# Side chains at the interface of a minibinder and N-acetylglutamate synthase

The target is a GNAT-family N-acetylglutamate synthase from Dysgonomonas.

Target sequence: MPIRNAWAADCSIIKDLLDQLGYEYPVEIIKERLEKLLESESDEVFVYTENGKVEAFITLHYSLQLAFDGDFCEIGYFVVDSSTRGKGIGKQMEEFAYQTAKNKGCSSINVFSRETRTDAHRFYERQGYKEARKFFAKGINH

Starting binder sequence: SNEDFYLSLLSEDASEEDIAFARKIGRAQEGVSFKEEKKYKQIFLLYPQGKKEEAIKQLAEKLQ

A model of the two together, with the target as the first chain:
Amino acid sequence: MPIRNAWAADCSIIKDLLDQLGYEYPVEIIKERLEKLLESESDEVFVYTENGKVEAFITLHYSLQLAFDGDFCEIGYFVVDSSTRGKGIGKQMEEFAYQTAKNKGCSSINVFSRETRTDAHRFYERQGYKEARKFFAKGINH
Amino acid sequence: SNEDFYLSLLSEDASEEDIAFARKIGRAQEGVSFKEEKKYKQIFLLYPQGKKEEAIKQLAEKLQ
Repeated sequence: MPIRNAWAADCSIIKDLLDQLGYEYPVEIIKERLEKLLESESDEVFVYTENGKVEAFITLHYSLQLAFDGDFCEIGYFVVDSSTRGKGIGKQMEEFAYQTAKNKGCSSINVFSRETRTDAHRFYERQGYKEARKFFAKGINH
Repeated sequence: SNEDFYLSLLSEDASEEDIAFARKIGRAQEGVSFKEEKKYKQIFLLYPQGKKEEAIKQLAEKLQ
């Protein structure tokens, strides 16, 4: 299984993958944020590598829950390089993330997906996810 | 358990040596913090990437 923990040095390829989702941040900013995730006691970041090339990444955030028996494992970002899609990389990474969450004693694994990402919705449905909750957001002005 | 987690990551044709490593690293991290658990996981994930000797060395160094 070609999955490993991310390193701070993966920041350039992670930035390139985020660009494919429409996120455009300088690599120095991505590196700083990645370093914080790697040091966090509530977060994990994994990459899929083949022949030394990173082809996907996933971020997991563990949130304590007051009214559930175990943390929620939340998929924050999950990107498979567009040139390598259709090789089962997404399935392998999601199955690894599920086993990681199960081992940590999480009660669920969750993801937010925008309504316009129908390919992602079909993928999660195939992996056994169900639409569960509405998401409401209110911006904070600073 | 951590043993079961690492065993689940091995291939179907895993050797007795591979199984023994998964059990050893799983037992070594019992009772540790999540921060330490992540370090053990990082070491183990070298194993299925074909870096078995490196994984064994790093585990031995960590247990010193």

All structures and binding outcomes described here are computed predictions, not measurements.

## Binder helices 1 and 3

What happens on changing the binder's serine 8 to histidine? The design scores far below the starting sequence, which remains the working design. Ser8, in helix 1, only grazes the target's Gln99, and with histidine the calculation finds no reliable placement for the binder. The ring may be too bulky, but so faint an original contact explains little.

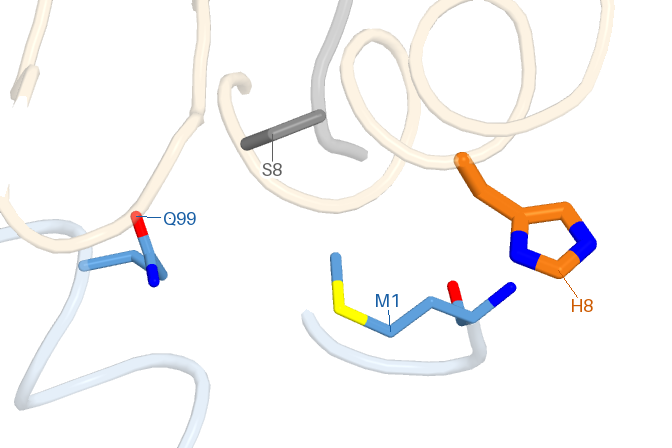
Serine 8 to histidine, overlaid on the earlier pose, with the old side chain gray, the new one orange and target Met1 and Gln99 blue. Throughout, dashed lines are the polar contacts of just the one model drawn; the discussion ignores those that don't recur across predictions.

In helix 3, how does the binder fare with lysine 38 to methionine? The calculation strongly disfavors it. Lys38 hydrogen-bonds to the backbone of the target's Ser40 and Asp43 and lies against its Glu44. Methionine has a similar reach but no amino group to offer backbone oxygens, which may be why the predicted complex becomes uncertain.

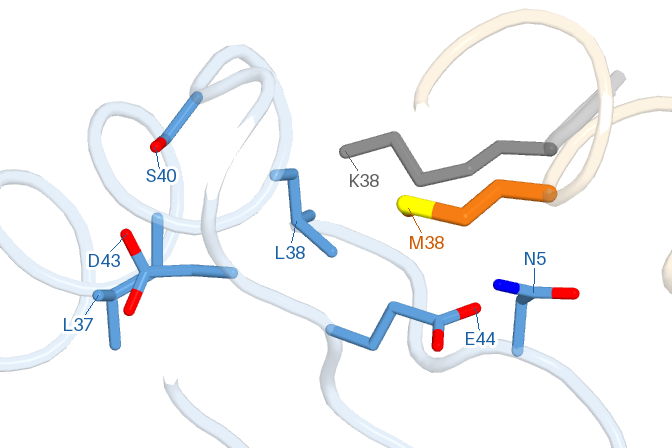
Lysine 38 to methionine, near target Ser40, Asp43 and Glu44.

What comes of changing the binder's phenylalanine 5 to arginine? This design falls far below the working design. The Phe5 ring rests on Gln99, Thr100 and Asn103 of a target helix, whereas the arginine version has no dependable pose. A flexible, charged chain is probably a poor substitute for that flat packing surface.

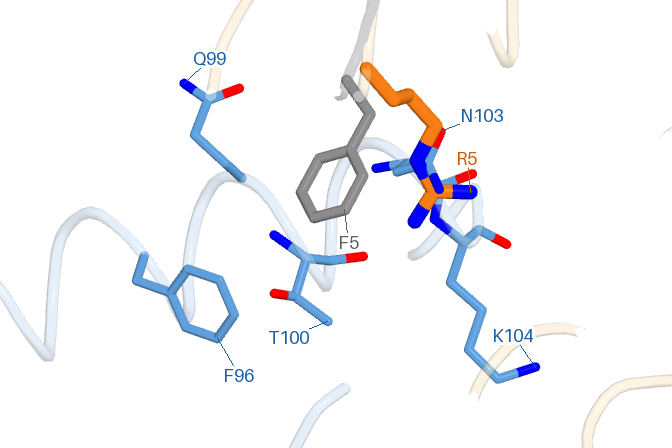
Phenylalanine 5 to arginine, overlaid on the earlier pose beside target Gln99, Thr100 and Asn103.

How is a charge reversal in the binder, glutamate 37 to arginine, received? It scores below the working design. Glu37 in helix 3 hydrogen-bonds to the target's Asn103, and with arginine the binder's position is unclear. Losing a hydrogen-bond acceptor could contribute, as could bringing a positive charge near the target's Lys104.

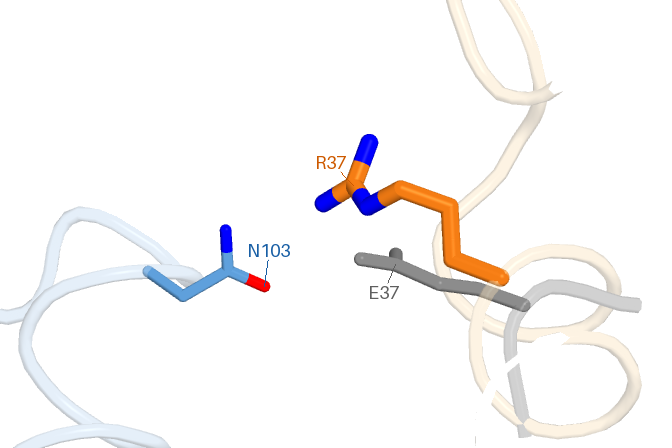
Glutamate 37 to arginine, with target Asn103.

What if the binder takes phenylalanine 5 to tyrosine, phenylalanine 34 to leucine and glutamine 42 to glutamate together? The combination is heavily disfavored. Beforehand, binder Phe5 lies on the target helix around Thr100, Phe34 covers target Glu41, Glu44, Tyr62 and Lys104, and Gln42 meets target Asn5 and Trp7. No trustworthy complex emerges afterward, and the loss cannot be assigned to any single change.

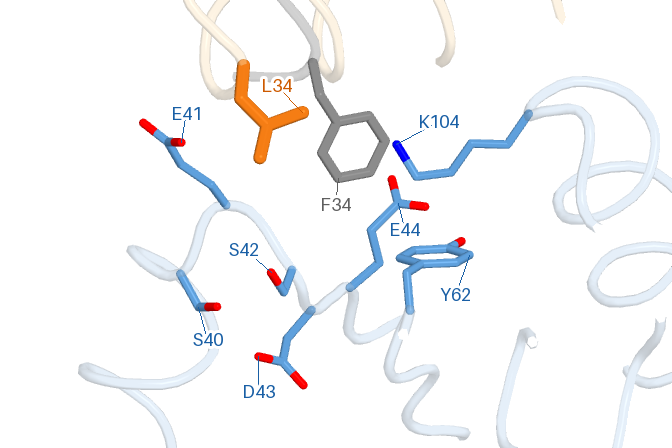
Phenylalanine 34 to leucine, among target Glu41, Glu44, Tyr62 and Lys104.

Where does the binder stand after glutamate 37 to methionine? It scores far below the working design. Methionine cannot reproduce the carboxylate's hydrogen bond to the target's Asn103, and the binder is no longer placed with certainty. Since neutral and positive replacements both lose, the glutamate itself seems to contribute something.

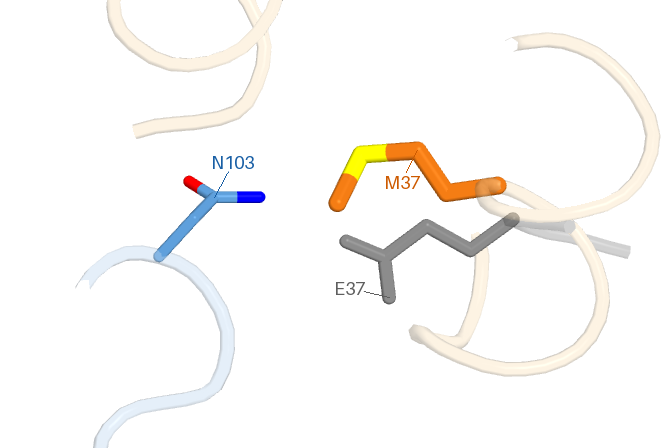
Glutamate 37 to methionine, overlaid on the earlier pose next to target Asn103.

What is the effect of changing the binder's glutamine 42 to alanine? The calculation disfavors it by a wide margin. Gln42 reaches from helix 3 to the target's Asn5 and Trp7. A methyl group probably cannot span that gap, although the new model is too uncertain to show what alanine touches.

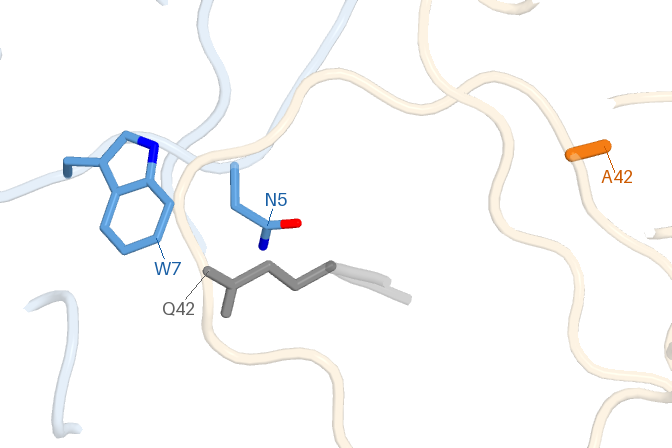
Glutamine 42 to alanine, overlaid on the earlier pose with target Asn5 and Trp7.

## The target's N-terminus and the helix around Thr100

How do asparagine 2 to phenylalanine, phenylalanine 5 to leucine and glutamine 49 to phenylalanine act together in the binder? The design scores far below the working design, which is still the starting sequence. The changes remove the amides through which Asn2 bonds to target Asn103 and Gln49 to the backbone of target Ile3, along with the ring at binder position 5. No convincing pose remains, and any of these losses could be responsible.

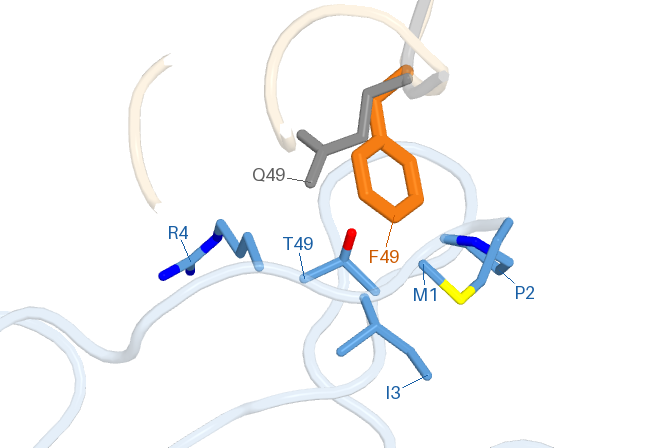
Glutamine 49 to phenylalanine, overlaid on the earlier pose near target Met1, Pro2, Ile3 and Arg4.

What about combining the binder changes phenylalanine 5 to tyrosine, glutamine 42 to glutamate and glutamine 49 to asparagine? This set scores above the starting sequence and becomes the working design. Tyr5 keeps the ring's packing and adds a hydrogen bond to target Thr100. Where Gln49 bonded to the backbone of target Ile3 and leaned on Arg4, Asn49 bonds to the backbone of target Met1 and Ile3 and rests on Pro2. Binder Glu42 only brushes target Asn5, while binder Ser8 gains packing and a hydrogen bond with target Gln99. The added hydrogen bonds plausibly help, but this comparison cannot divide the credit.

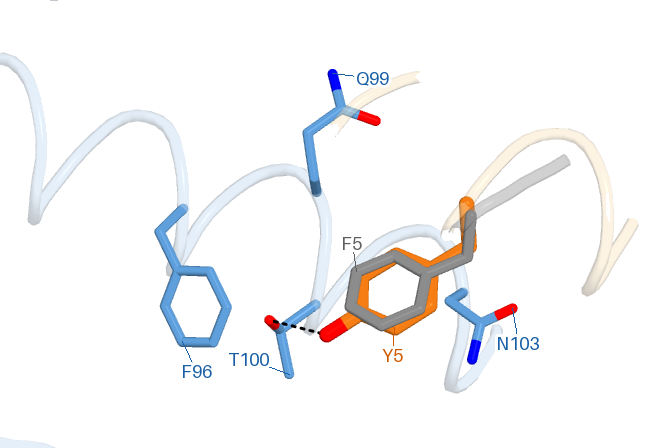
Phenylalanine 5 to tyrosine, against target Phe96, Gln99, Thr100 and Asn103.

What follows from changing the binder's proline 48 to alanine? The calculation favors it, and alanine is carried forward. Pro48 in helix 3 hardly meets the target's Met1, whereas Ala48 forms a backbone-to-backbone hydrogen bond with it. Alanine has the backbone NH that proline lacks and is less constrained, either of which may improve the fit. The bond between binder Glu37 and target Asn103, seen in the starting design, also reappears.

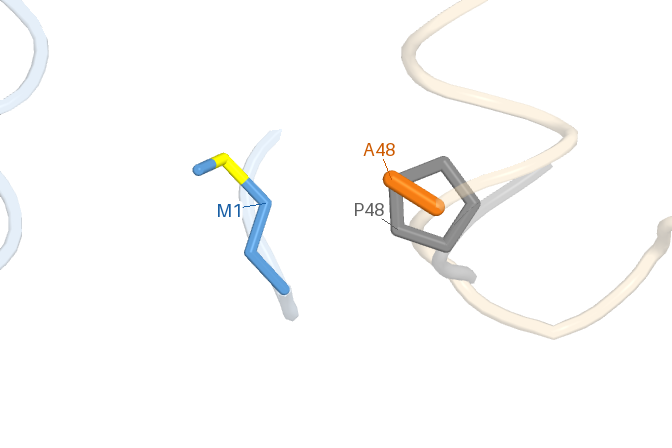
Proline 48 to alanine, beside target Met1.

## The target's acidic stretch and exposed backbone

How does the binder respond to lysine 38 to glutamate? It drops far below the working design. Lysine donates hydrogen bonds to the backbone of target Ser40 and Asp43, but with glutamate no clear binding arrangement is predicted. A carboxylate cannot donate those bonds and may be repelled by target Asp43 and Glu44. Methionine also loses heavily here, so the missing amino group is the likelier common cause.

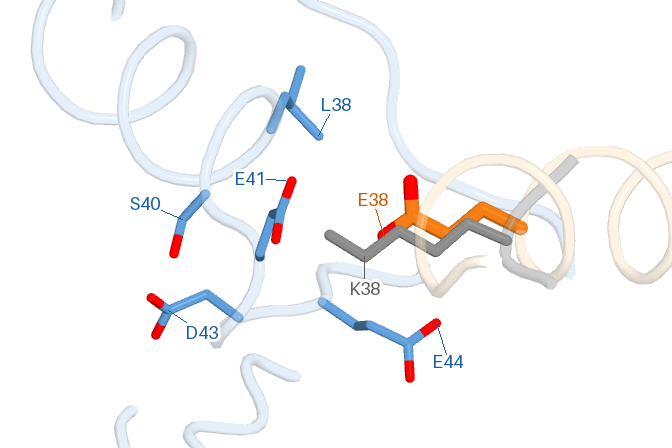
Lysine 38 to glutamate, near target Ser40, Glu41, Asp43 and Glu44.

What does asparagine 49 to leucine do to the binder? The change is strongly disfavored. Asn49 hydrogen-bonds to the backbone of target Met1 and Ile3, and the leucine version cannot be reliably positioned. Because the two side chains are similar in size, the loss probably reflects the missing polar amide.

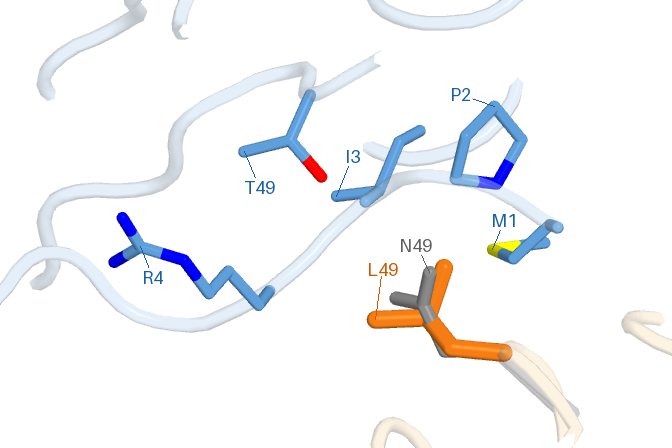
Asparagine 49 to leucine, overlaid on the earlier pose with target Met1, Pro2 and Ile3.

How does the binder's phenylalanine 34 to leucine fare on its own? It scores above the working design and is kept. Leucine retains the contacts with target Glu41, Glu44 and Tyr62 and trades Lys104 for Ser42. The backbones of binder Leu34 and Lys35 now hydrogen-bond to target Glu41. Binder Lys38 gains a bond to the backbone of target Leu37 and, through its own backbone, to target Asn5. In exchange, binder Glu37 loses its bond to target Asn103, and binder Glu42 and Asn49 lose their packing on target Asn5 and Pro2, respectively.

The smaller side chain may let helix 3 settle against the target loop. The same leucine was heavily disfavored alongside Tyr5 and Glu42 before the binder had Ala48 and Asn49, so its effect appears to depend on the rest of the sequence.

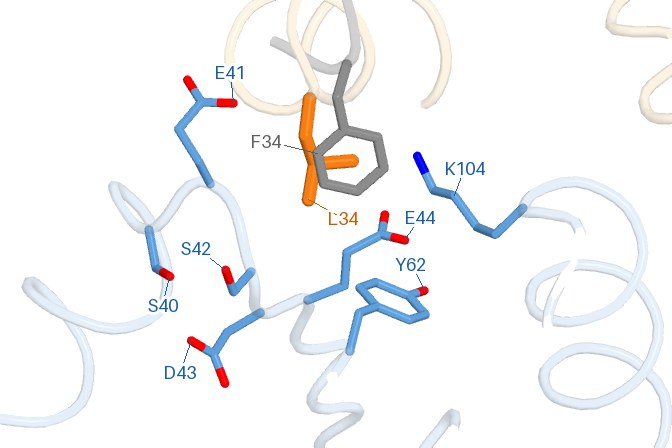
Phenylalanine 34 to leucine, with target Glu41, Ser42, Glu44, Tyr62 and Lys104.

## The patch around target Phe96 and its polar surroundings

What is the result of changing the binder's leucine 9 to valine? The design scores far below the working design. Both side chains reach from helix 1 to the target's Met1 and Phe96, so the contacts do not explain the drop. Valine's shorter reach or weaker preference for helices might be involved.

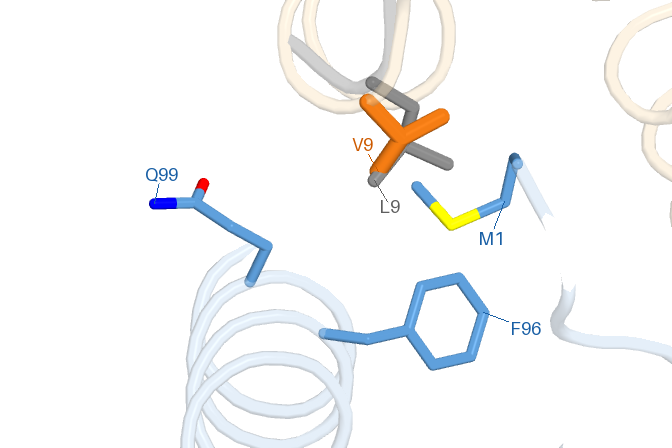
Leucine 9 to valine, facing target Met1, Phe96 and Gln99.

And what of the binder's lysine 35 to proline? The calculation sharply disfavors it. Lys35 lies against target Glu39 and Glu41, forming a salt bridge with the first and a hydrogen bond from its own backbone to the second. Proline keeps only the packing on Glu41, and binder Leu34 loses its backbone bond as well, although binder Leu45 gains contact with target Met1. With neither a positive charge nor a backbone NH, proline seems ill suited to this acidic stretch.

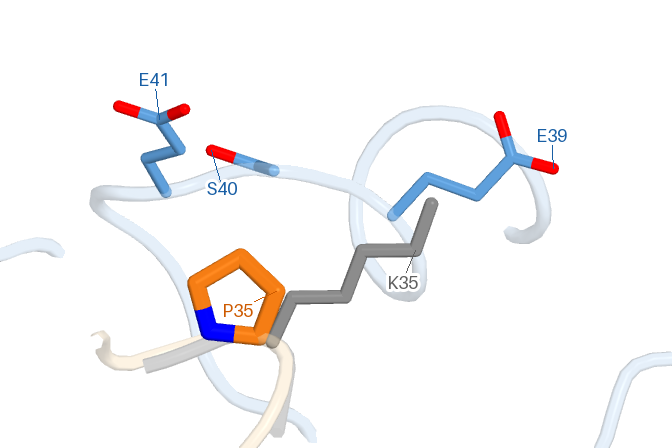
Lysine 35 to proline, beside target Glu39, Ser40 and Glu41.

What happens when the binder reverts through tyrosine 5 to phenylalanine? It scores below the working design, so tyrosine stays. The ring still sits on target Gln99, Thr100 and Asn103, but its hydrogen bond to Thr100 disappears, as does the one from binder Ser8 to target Gln99. New contacts from binder Asn2 to target Asn103 and from binder Leu45 to target Met1 apparently do not compensate. This change isolates the hydroxyl and supports a role for it in the earlier combined gain.

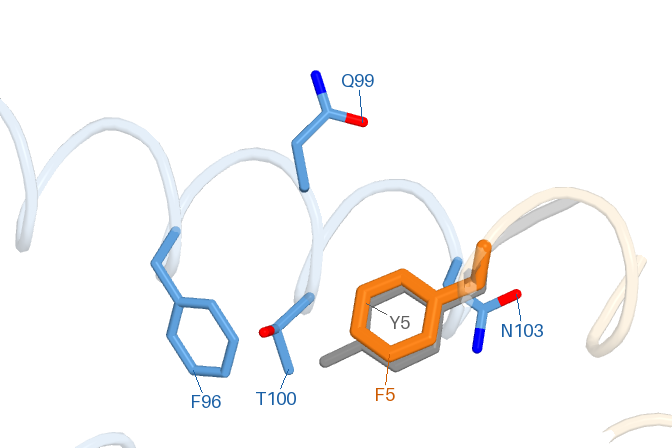
Tyrosine 5 to phenylalanine, against target Gln99, Thr100 and Asn103.

How does the binder do with leucine 45 to alanine? This design lands far below the working design. Leu45 in helix 3 nestles against the target's Arg4, Phe46 and Phe96, and with alanine the prediction settles on no clear complex. The short side chain probably leaves this largely hydrophobic patch unfilled.

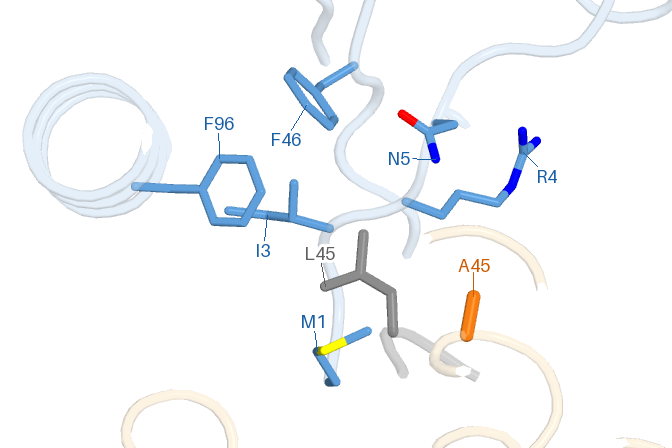
Leucine 45 to alanine, with target Arg4, Phe46 and Phe96.

What does the calculation make of the binder's glutamate 37 to phenylalanine? It strongly disfavors the change. Glu37 now only skims target Asn103 and Lys104, yet a ring in its place leaves the pose in doubt. The earlier hydrogen bond is already absent, so it cannot explain every loss at this position. A preference for negative charge near target Lys104 would fit all three replacements, but remains an inference.

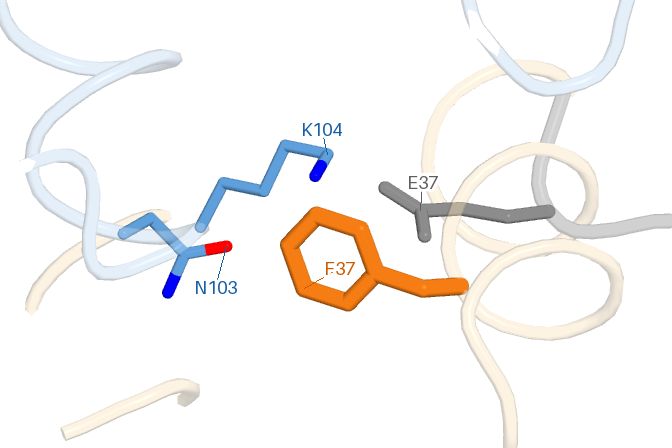
Glutamate 37 to phenylalanine, near target Asn103 and Lys104.

Where does leucine 45 to phenylalanine leave the binder? It scores above the working design, and the change is kept. Phe45 holds leucine's contacts with target Arg4, Phe46 and Phe96 and extends to Met1, Ile3 and Asn5. Together with the alanine result, this suggests that the patch rewards fuller packing. Binder Asn2 and Glu42 also gain hydrogen bonds to target Asn103 and Asn5, respectively. The design is favored even though binder Ser8 loses its bond to target Gln99 and binder Glu37 comes close to the like-charged target Glu44.

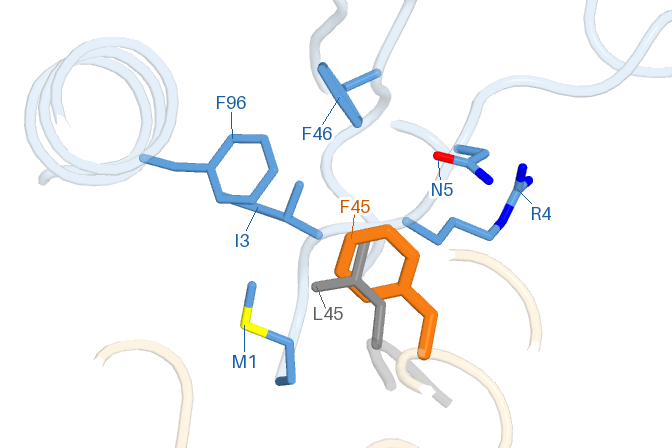
Leucine 45 to phenylalanine, among target Met1, Ile3, Arg4, Asn5, Phe46 and Phe96.

## The whole interface

This last working design is the best overall, scoring far above the start with a confidently predicted interface. It carries phenylalanine 5 to tyrosine, phenylalanine 34 to leucine, glutamine 42 to glutamate, leucine 45 to phenylalanine, proline 48 to alanine and glutamine 49 to asparagine.

Final binder sequence: SNEDYYLSLLSEDASEEDIAFARKIGRAQEGVSLKEEKKYKEIFFLYANGKKEEAIKQLAEKLQ

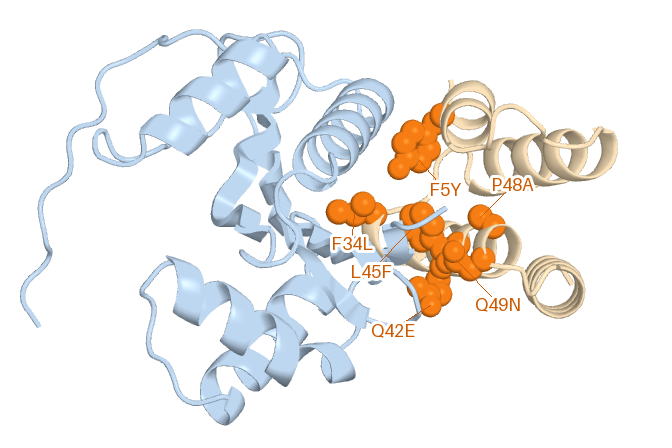
The final complex, with the target pale blue, the binder pale orange and the side chains that differ from the start as orange spheres.

## What this target wants from a binder

The predictions favor substantial hydrophobic side chains over the target's Met1, Phe46 and Phe96, with phenylalanine at binder position 45 and leucine at 9. On the adjoining target helix, they favor tyrosine at binder position 5, whose ring packs while its hydroxyl bonds to target Thr100.

Along the acidic stretch from target Glu39 to Glu44, they favor positive charge and hydrogen-bond donors. Binder Lys38 engages the target backbone, while Leu34 and Lys35 offer their own backbone to target Glu41. Binder Lys41 forms a modelled salt bridge with target Glu44, though no design tests it.

Elsewhere in the binder, the calculation prefers glutamate at 37, alanine over proline at 48, and asparagine over leucine at 49, although Asn49 is not among the main contacts of the final model. Position 42 appears to need a polar side chain long enough to reach target Asn5 and Trp7, with no separate evidence that glutamate beats glutamine.

The binder changes to avoid, by these predictions, are smaller side chains at 9, 42 and 45, loss of the amino group at 38, proline at 35, arginine at 5 or 37, histidine at 8, and hydrophobic replacements at 37 or 49. These preferences come from particular sequences, and as binder Leu34 shows, a change from a disfavored combination can be favored in another setting.